# Fitting a nanobody to ribosomal protein bS6

A sheet of beta strands on bS6, a protein of the small bacterial ribosomal subunit, offers a broad surface of aromatic, aliphatic and charged side chains. Our nanobody lays its three CDR loops across it. Every structure and binding outcome here comes from computation rather than experiment.

The target sequence is: MRRYETIFIVRPNIAEDEIEAITGKATATIEGDGGIIFRINNWGLKKLAYLIKKESQGYYVYVDYAGVPASVAEIERIFRIDDRVLKYLTVKLSDSCDPEKVKEQLANAEPEAVPDDENIEDEESETANEE

The starting nanobody is: DVQLVESGGGLVQPGGSLRLSCAYSGSGVRFLSMDWYRQAPGKERELVAGIALGWGDDADSTNYADSVKGRFTISRDSAKNTVYLQMNSLKPEDTAVYYCNAELIVRGNLENYWGQGTQVTVSS

Modelled complex:
């Protein structure tokens, strides 16, 4: 199996359960072909640098997985025909992936269990929130 | 750690050319998009040009401000992790500090970085 990262951007104002359903179609396709999902990171609503399909914002979802090229082609086809999806991009990280080694590497990295927006407010006046 | 390094600014005569470079580096860093901005004294920062990874099987997507279309070209060399802004037919109104702004994937997180800025001066 190969290592991939897929990012897709959903229209603003799409309910979170709809975003989860879109994500679920993609992960089910990957796992149905024998792939393994390592991480799903909801990067959340972000301002776009330019308009995409007349939207100035989008909801970003990041998926890190092991899979086959056929799964990538199918999930990108699904995204292409879904009007709720503004943009998608897949990057191949490696041609060969040992899922157990990847899981071990991720287990040793900094955990991503809690959103940062509630934990960073003790510095609310700093330039980090400058737009 | 992630670094974003601009270069290529300087003084040039009207009608001249410059090529700005913005190089990104870091362990496990993946390119998503990069924009060039500029800010002249007393003015708001404005978008000049942007480049993003292509949609599906398409080539990279590019866009330009109306004021630079036909004169500026943005491009990317993925082997060198560098985005270029080729600026031709430069005018005094192009005088500004130019900044690159990158959206990078760093260990599964989307992170935004600004370069330090490089001065472009178009004057006789």
């Amino acid at each position: 199996m190969r290592r991939y990262e897929t990012i897709f951007i959903v229209r603003p104002n799409i309910a979170e359960d709809e975003i989860e359903a879109i994500t679920g179609k993609a992960t089910a396709t990957i796992e149905g072909d024998g792939g393994i999902i390592f991480r799903i990171n909801n990067w959340g609503l972000k301002k776009l640098a330019y308009l995409i399909k007349k939207e100035s914002q989008g909801y970003y979802v990041y998926v890190d997985y092991a899979g086959v090229p056929a799964s990538v082609a199918e999930i990108e086809r699904i995204f292409r025909i879904d009007d709720r999806v503004l943009k998608y991009l897949t990057v191949k990280l490696s041609d060969s992936c040992d899922p157990e080694k990847v899981k071990e590497q991720l287990a040793n990295a900094e955990p991503e269990a809690v959103p940062d927006d509630e934990n960073i407010e003790d510095e609310e006046s700093e330039t980090a929130n400058e737009e | 750690d992630v670094q974003l390094v601009e270069s290529g600014g300087g003084l040039v005569q009207p009608g001249g050319s410059l090529r700005l470079s913005c190089a990104y580096s870091g362990s496990g860093v993946r390119f998503l998009s990069m924009d060039w901005y500029r800010q002249a004294p007393g003015k708001e920062r404005e978008l000049v040009a942007g480049i993003a990874l292509g949609w599906g099987d398409d080539a990279d997507s590019t866009n330009y401000a109306d004021s630079v279309k036909g004169r500026f070209t943005i491009s990317r060399d993925s082997a060198k992790n560098t985005v270029y802004l080729q600026m031709n037919s430069l005018k005094p109104e192009d005088t500004a500090v130019y900044y690159c702004n990158a959206e990078l994937i760093v260990r599964g997180n989307l992170e935004n970085y600004w370069g330090q800025g490089t001065q472009v001066t178009v004057s006789s």

Numbering runs sequentially along each chain, with no antibody scheme. At the start, R30 in the binder's CDR1 rests on the target's L93. In CDR2, L53 meets the target's L89, and W55 meets its K87 and Y88. CDR3 covers the target's I7, W43, K46 and Y60 and forms backbone hydrogen bonds with its R39, N41 and W43. Each candidate adds swaps to the running best and is compared with it.

## The loops over the sheet

Does L to V at position 32 gain or lose affinity? It is predicted to lose affinity. This CDR1 leucine only grazes the target's I7, Y60 and L89, yet with the shorter valine the binder has no reliable placement. Such light contacts do little to explain the loss.

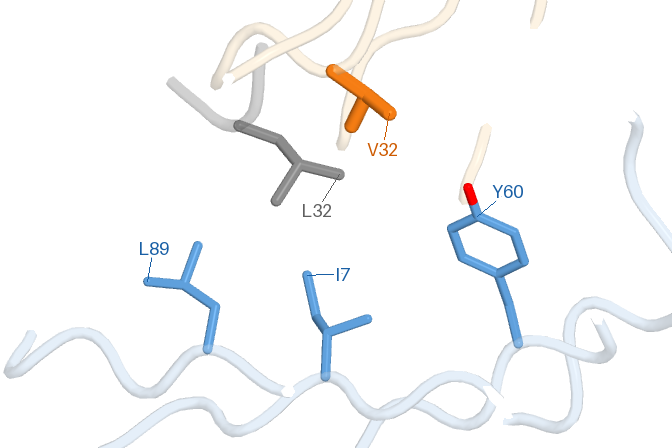
L to V at position 32 near the target's I7, Y60 and L89, with the old side chain gray, the new one orange and target residues blue. These views use one predicted model apiece and draw its polar contacts as dashes; some don't hold up in repeat predictions, and the text doesn't count them.

What do G to S at position 56 and R to S at position 107 do to affinity? They raise it in the model. In CDR2, G56 only brushes the target's E76 and Y88, whereas S56 packs against Y88 and hydrogen bonds to its backbone, including a bond between main chains. In CDR3, S107 keeps arginine's backbone bond to the target's R39. As the binder shifts, its W55 picks up the target's Y60 and its L110 lets go of it. The Y88 bonds are a plausible cause, though neither swap is tested alone. Both carry forward.

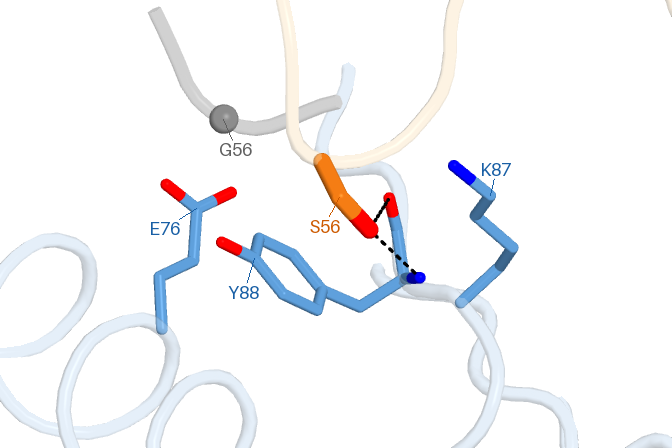
G to S at position 56, with the target's E76, K87 and Y88.

With L to V at position 32 and L to Y at position 53, does the binder become less sticky? Yes, the prediction is less sticky. Y53 lies against the target's L89 just as leucine does, while V32 gives up a faint touch on the target's W43. The binder moves, its R30 sliding from the target's L93 to V91. Valine is the likelier culprit, having already cost something alone.

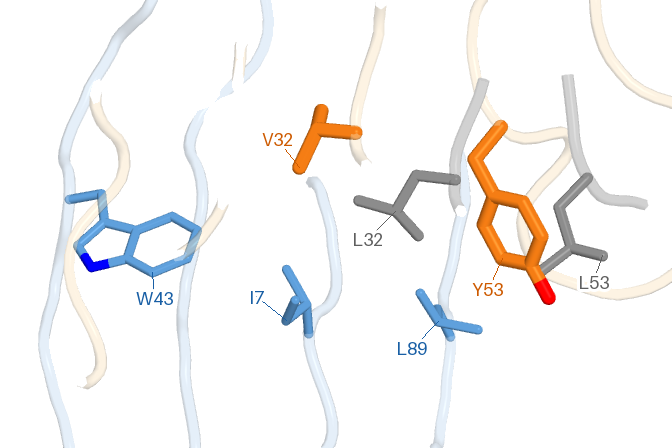
L to Y at position 53 and L to V at position 32, with the target's I7, W43 and L89.

What should S to I at position 107 and L to Y at position 110 do to binding strength? Probably nothing, by the calculation. I107 trades the backbone bond to the target's R39 for packing on its P111, and Y110 covers the target's W43 and K46 as leucine does. The binder's R30 also leaves the target's L93. Gains and losses may cancel, and the running best stands.

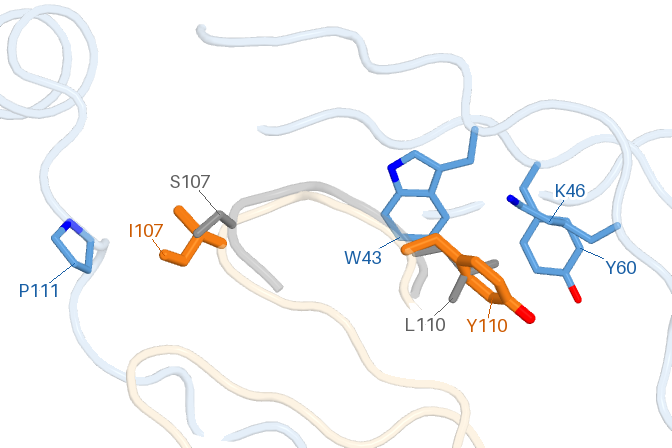
L to Y at position 110 and S to I at position 107, old binder overlaid on the new pose, with the target's W43, K46, Y60 and P111.

Do S to T at position 56 and D to E at position 57 gain or lose affinity? Neither, in the prediction. Threonine retains serine's hydroxyl and all its interactions with the target's Y88, and neither acid at 57 holds a lasting contact. These conservative swaps are not kept.

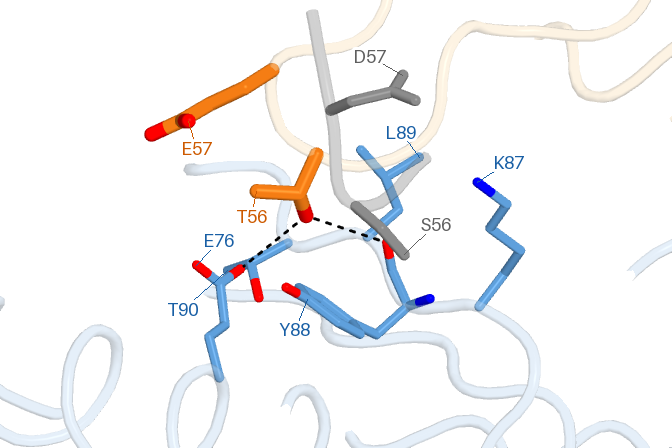
S to T at position 56 and D to E at position 57, with the target's E76, Y88 and T90.

What does L to F at position 32 do to affinity? It leaves computed affinity about unchanged. Where leucine skims the target's W43, phenylalanine packs against both W43 and Y60. There is evidently room for a ring, but the extra contact brings no clear benefit, so leucine stays.

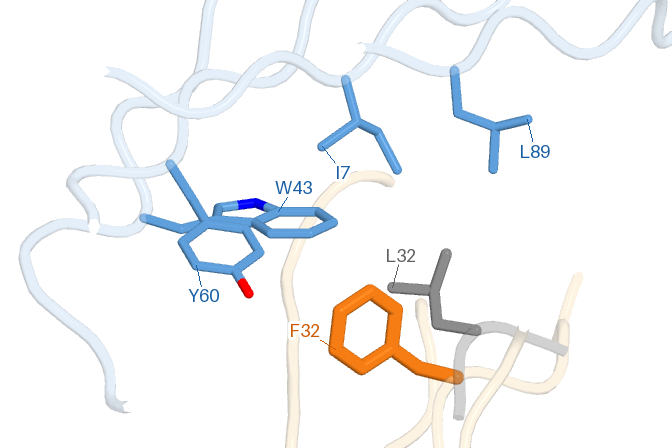
L to F at position 32, with the target's I7, W43, Y60 and L89.

## CDR2 and its neighbors

Do W to L at position 55 and S to F at position 56 make the binder less sticky? Yes, as modelled. In the running best, W55 spreads across the target's I7, I9, Y60, K87, Y88 and L89, while S56 bonds to the Y88 backbone. The candidate has no dependable pose. Leucine probably cannot cover what the broad indole does, although the lost hydroxyl may matter too.

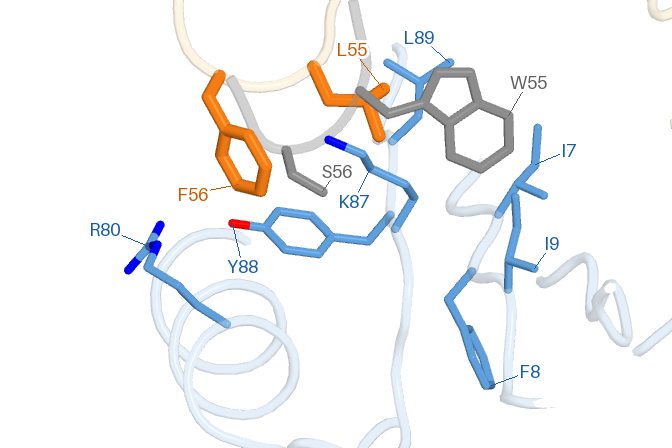
W to L at position 55 and S to F at position 56, overlaid on the earlier pose, with the target's I7, I9, K87, Y88 and L89.

What would you expect from R to V at position 30 and S to W at position 56? Predicted binding weakens. R30 forms a salt bridge with the target's E5 and leans on its L93. Valine has neither that charge nor that reach, and tryptophan replaces the small serine bonded to the target's Y88. The model cannot place this binder with confidence, and either swap could be responsible.

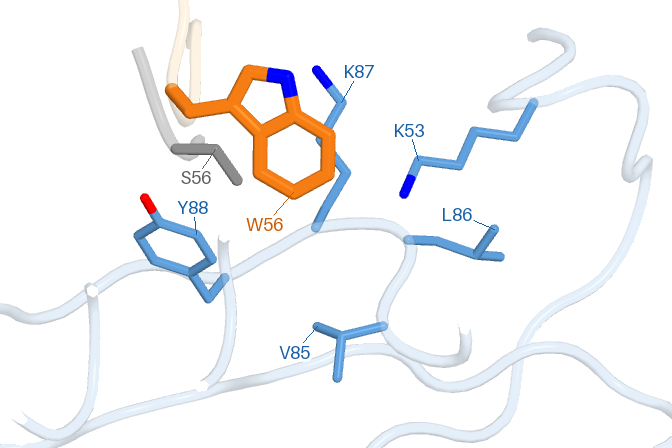
S to W at position 56, with the target's V85, L86, K87 and Y88.

## The reach of CDR1 and the turn of CDR3

Is affinity gained or lost with R to Y at position 30 and L to I at position 110? It is lost, by a large predicted margin. Tyrosine cannot make R30's salt bridge to the target's E5, and isoleucine branches closer to the backbone than the leucine lying on the target's W43 and K46. No trustworthy pose emerges to separate those possible costs.

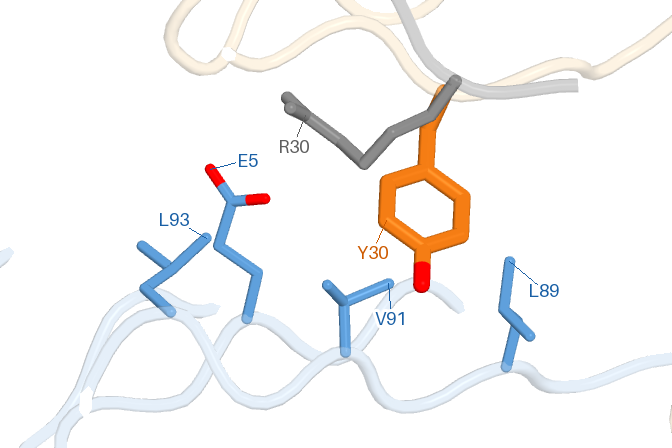
R to Y at position 30, with the target's E5, V91 and L93.

What do G to V at position 108 and N to Y at position 109 do to affinity? They lower it sharply in the model. G108 uses its backbone to hydrogen bond with the target's N41 and W43, which N109 touches only lightly. With the swaps, placement becomes uncertain. Glycine allows close approaches and backbone angles that valine resists, which may explain the drop, though the bulky tyrosine could contribute.

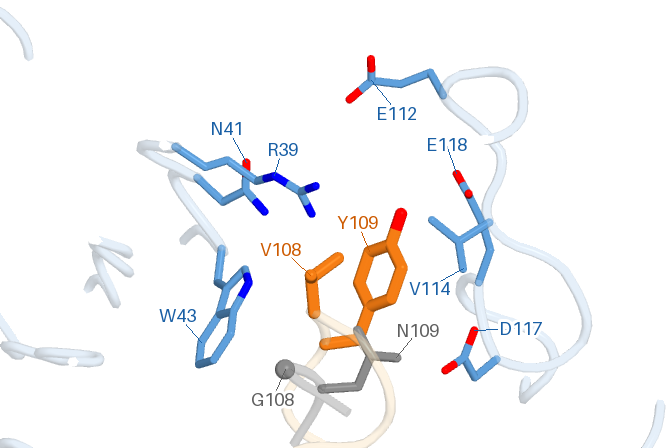
G to V at position 108 and N to Y at position 109, with the target's R39, N41 and W43.

## Around the target's Y88 and W43

With L to Y at position 32 and W to I at position 55, is the binder less sticky? Yes, it is expected to be. Y32 packs on the target's I7 in place of leucine's glancing contact with W43, but I55 retains only Y88 from tryptophan's wide footprint. The binder shifts, and its S56 loses hold of the target's Y88. This suggests that W55 also helps position its neighbor.

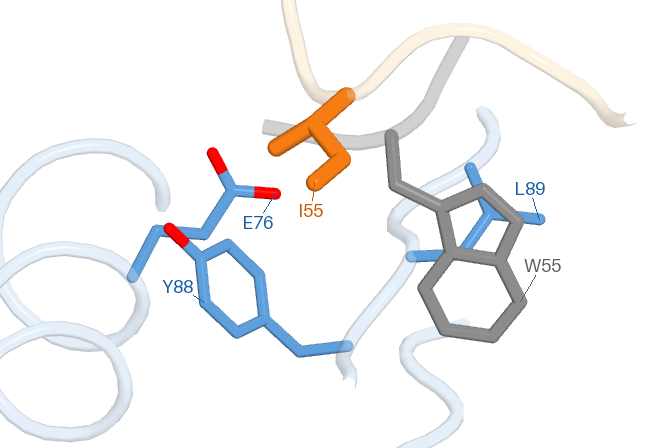
W to I at position 55, old binder overlaid on the new pose, with the target's E76, Y88 and L89.

What should L to R at position 53 and S to Y at position 56 do to binding? Probably strengthen it, the model says. Position 53 leaves the target's L89 to form salt bridges with D117 and D122 in its acidic C-terminal tail. Y56 gives up serine's bonds to the target's Y88 but packs on its Y88, L89, D122 and E123, and hydrogen bonds with E76, the T90 backbone and D122. In the shifted pose, the binder's Y24, G28 and R30 also reach the tail. A positive charge and a ring with a hydroxyl plausibly suit this acidic, partly oily site. The pair shares the credit and enters the running best.

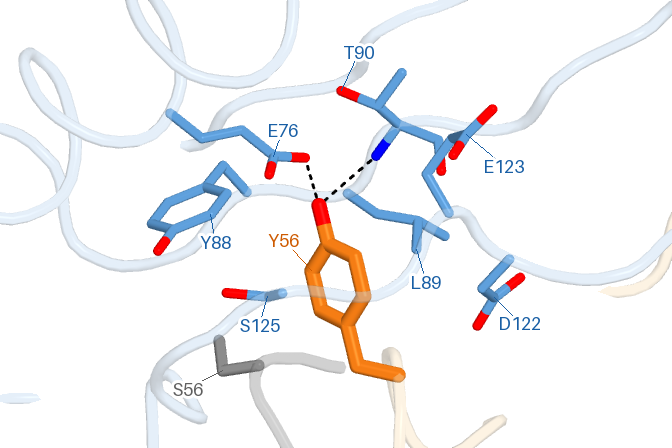
S to Y at position 56, old binder overlaid on the new pose, with the target's E76, Y88, L89, T90, D122 and E123.

Does L to P at position 110 gain or lose affinity? It gains predicted affinity. Leucine touches the target's W43 and K46, and proline only W43. Elsewhere, the binder's L32 settles onto that tryptophan and its R30 packs against the target's E5. Proline stacks well on aromatic rings and restricts the backbone, so it may steady CDR3. The swap is kept.

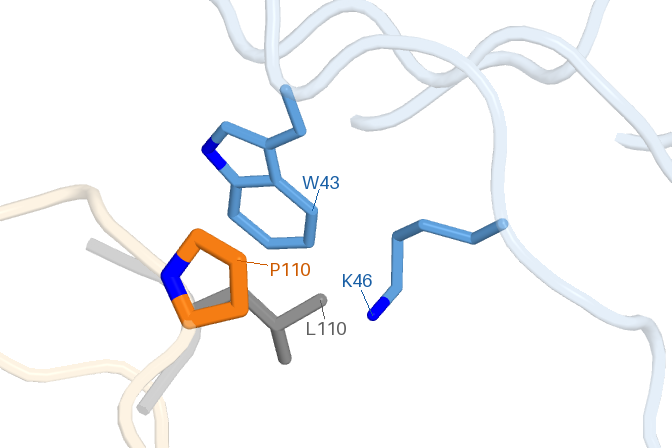
L to P at position 110, with the target's W43 and K46.

## Between the sheet and the tail

What do R to H at position 53 and Y to P at position 56 do to affinity? They lower the computed affinity steeply. Mostly uncharged histidine loses the salt bridges to the target's D117 and D122 and hardly reaches its L89. P56 keeps only L89 from tyrosine's many partners. The binder moves toward the target's Y50, and its Y24 and F31 lose their bonds to the target's D117. Releasing the tail may be part of the cost.

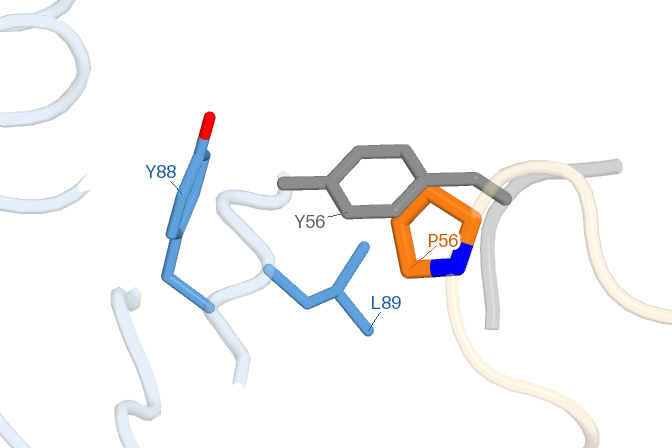
Y to P at position 56, old binder overlaid on the new pose, with the target's Y88 and L89.

Do R to I at position 53 and Y to G at position 56 leave the binder less sticky? No, it is predicted to be about equally sticky. I53 merely grazes the target's Y50 and L89, and the same tail bonds disappear. However, G56 bonds main chain to main chain with the target's Y88, while the binder's W55 and D58 engage the target's Y50. This alternative grip seems to compensate. Proline lacks a backbone NH to donate, which might explain why the previous candidate fares differently. The running best is unchanged.

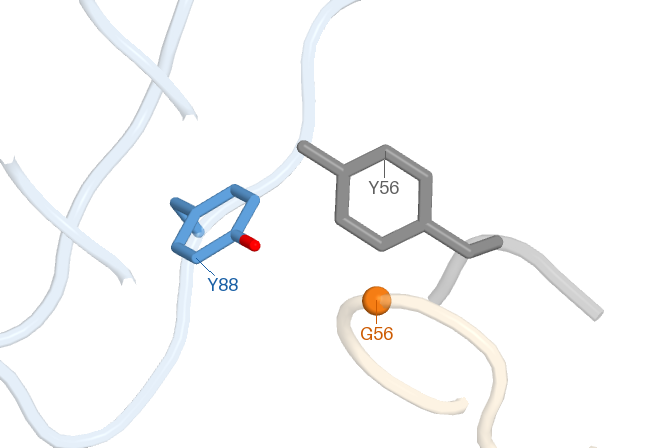
Y to G at position 56, old binder overlaid on the new pose, with the target's Y88.

What would you expect from Y to G at position 56 and P to L at position 110? Much weaker binding is predicted. This time, with R53 still present, glycine finds no stable contact to replace tyrosine's. L110 regains the target's K46, but the binder's L32, E103 and N109 lose their contacts with the target's W43, K46 and N41, respectively. Undoing the proline probably accounts for some of the drop, and glycine's effect appears to depend on its neighbors.

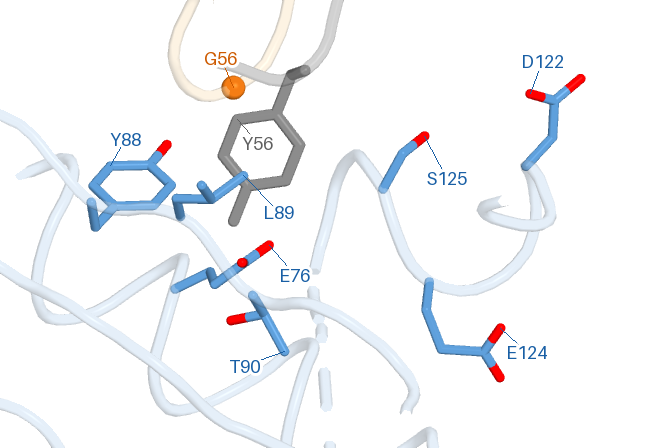
Y to G at position 56, with the target's E76, Y88, L89, T90, D122 and E124.

Do R to Y at position 30 and G to S at position 108 gain or lose affinity? They lose a great deal in the prediction. R30 now packs on the target's L93, D117 and I120 besides pairing with its E5, and G108 still bonds to the target's N41 and W43. The candidate finds no convincing pose. The missing charge or a side chain crowding the CDR3 turn could each explain this.

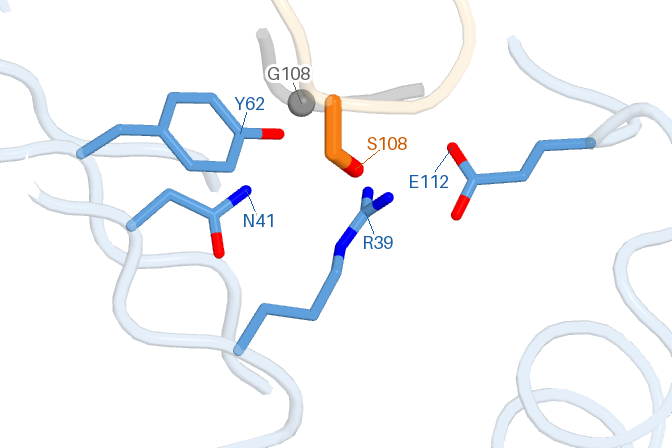
G to S at position 108, overlaid on the earlier pose, with the target's R39, N41 and Y62.

## What the bS6 surface wants

The best design overall carries L to R at position 53, G to Y at position 56 (by way of serine), R to S at position 107 and L to P at position 110. Its modelled interface is confident, and its predicted binding is far better than the start's.

Its sequence is: DVQLVESGGGLVQPGGSLRLSCAYSGSGVRFLSMDWYRQAPGKERELVAGIARGWYDDADSTNYADSVKGRFTISRDSAKNTVYLQMNSLKPEDTAVYYCNAELIVSGNPENYWGQGTQVTVSS

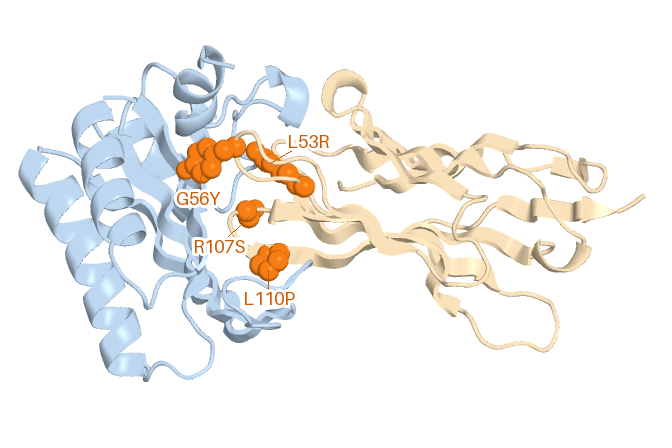
The final complex, with the target pale blue, the binder pale orange and side chains that differ from the start as orange spheres.

The predictions favor a broad aromatic at binder position 55, where tryptophan covers the target's I7, I9, Y60 and K87 to L89. Beside it, they favor R53 with Y56, linking the sheet to the acidic tail, although I53 with G56 does about as well through another grip. Arginine at 30 supplies charge and reach for the target's E5. In CDR3, glycine at 108 bonds to the target's N41 and W43, and proline at 110, the one gain traced to a single swap, rests on W43. Position 32 accepts leucine or phenylalanine.

The predictions argue against valine at 32 and against H53 with P56. Every candidate that replaces the binder's R30, W55 or G108 also has weaker predicted binding. Those swaps always come with a second one, so the individual blame is inferred, but all three residues look worth keeping.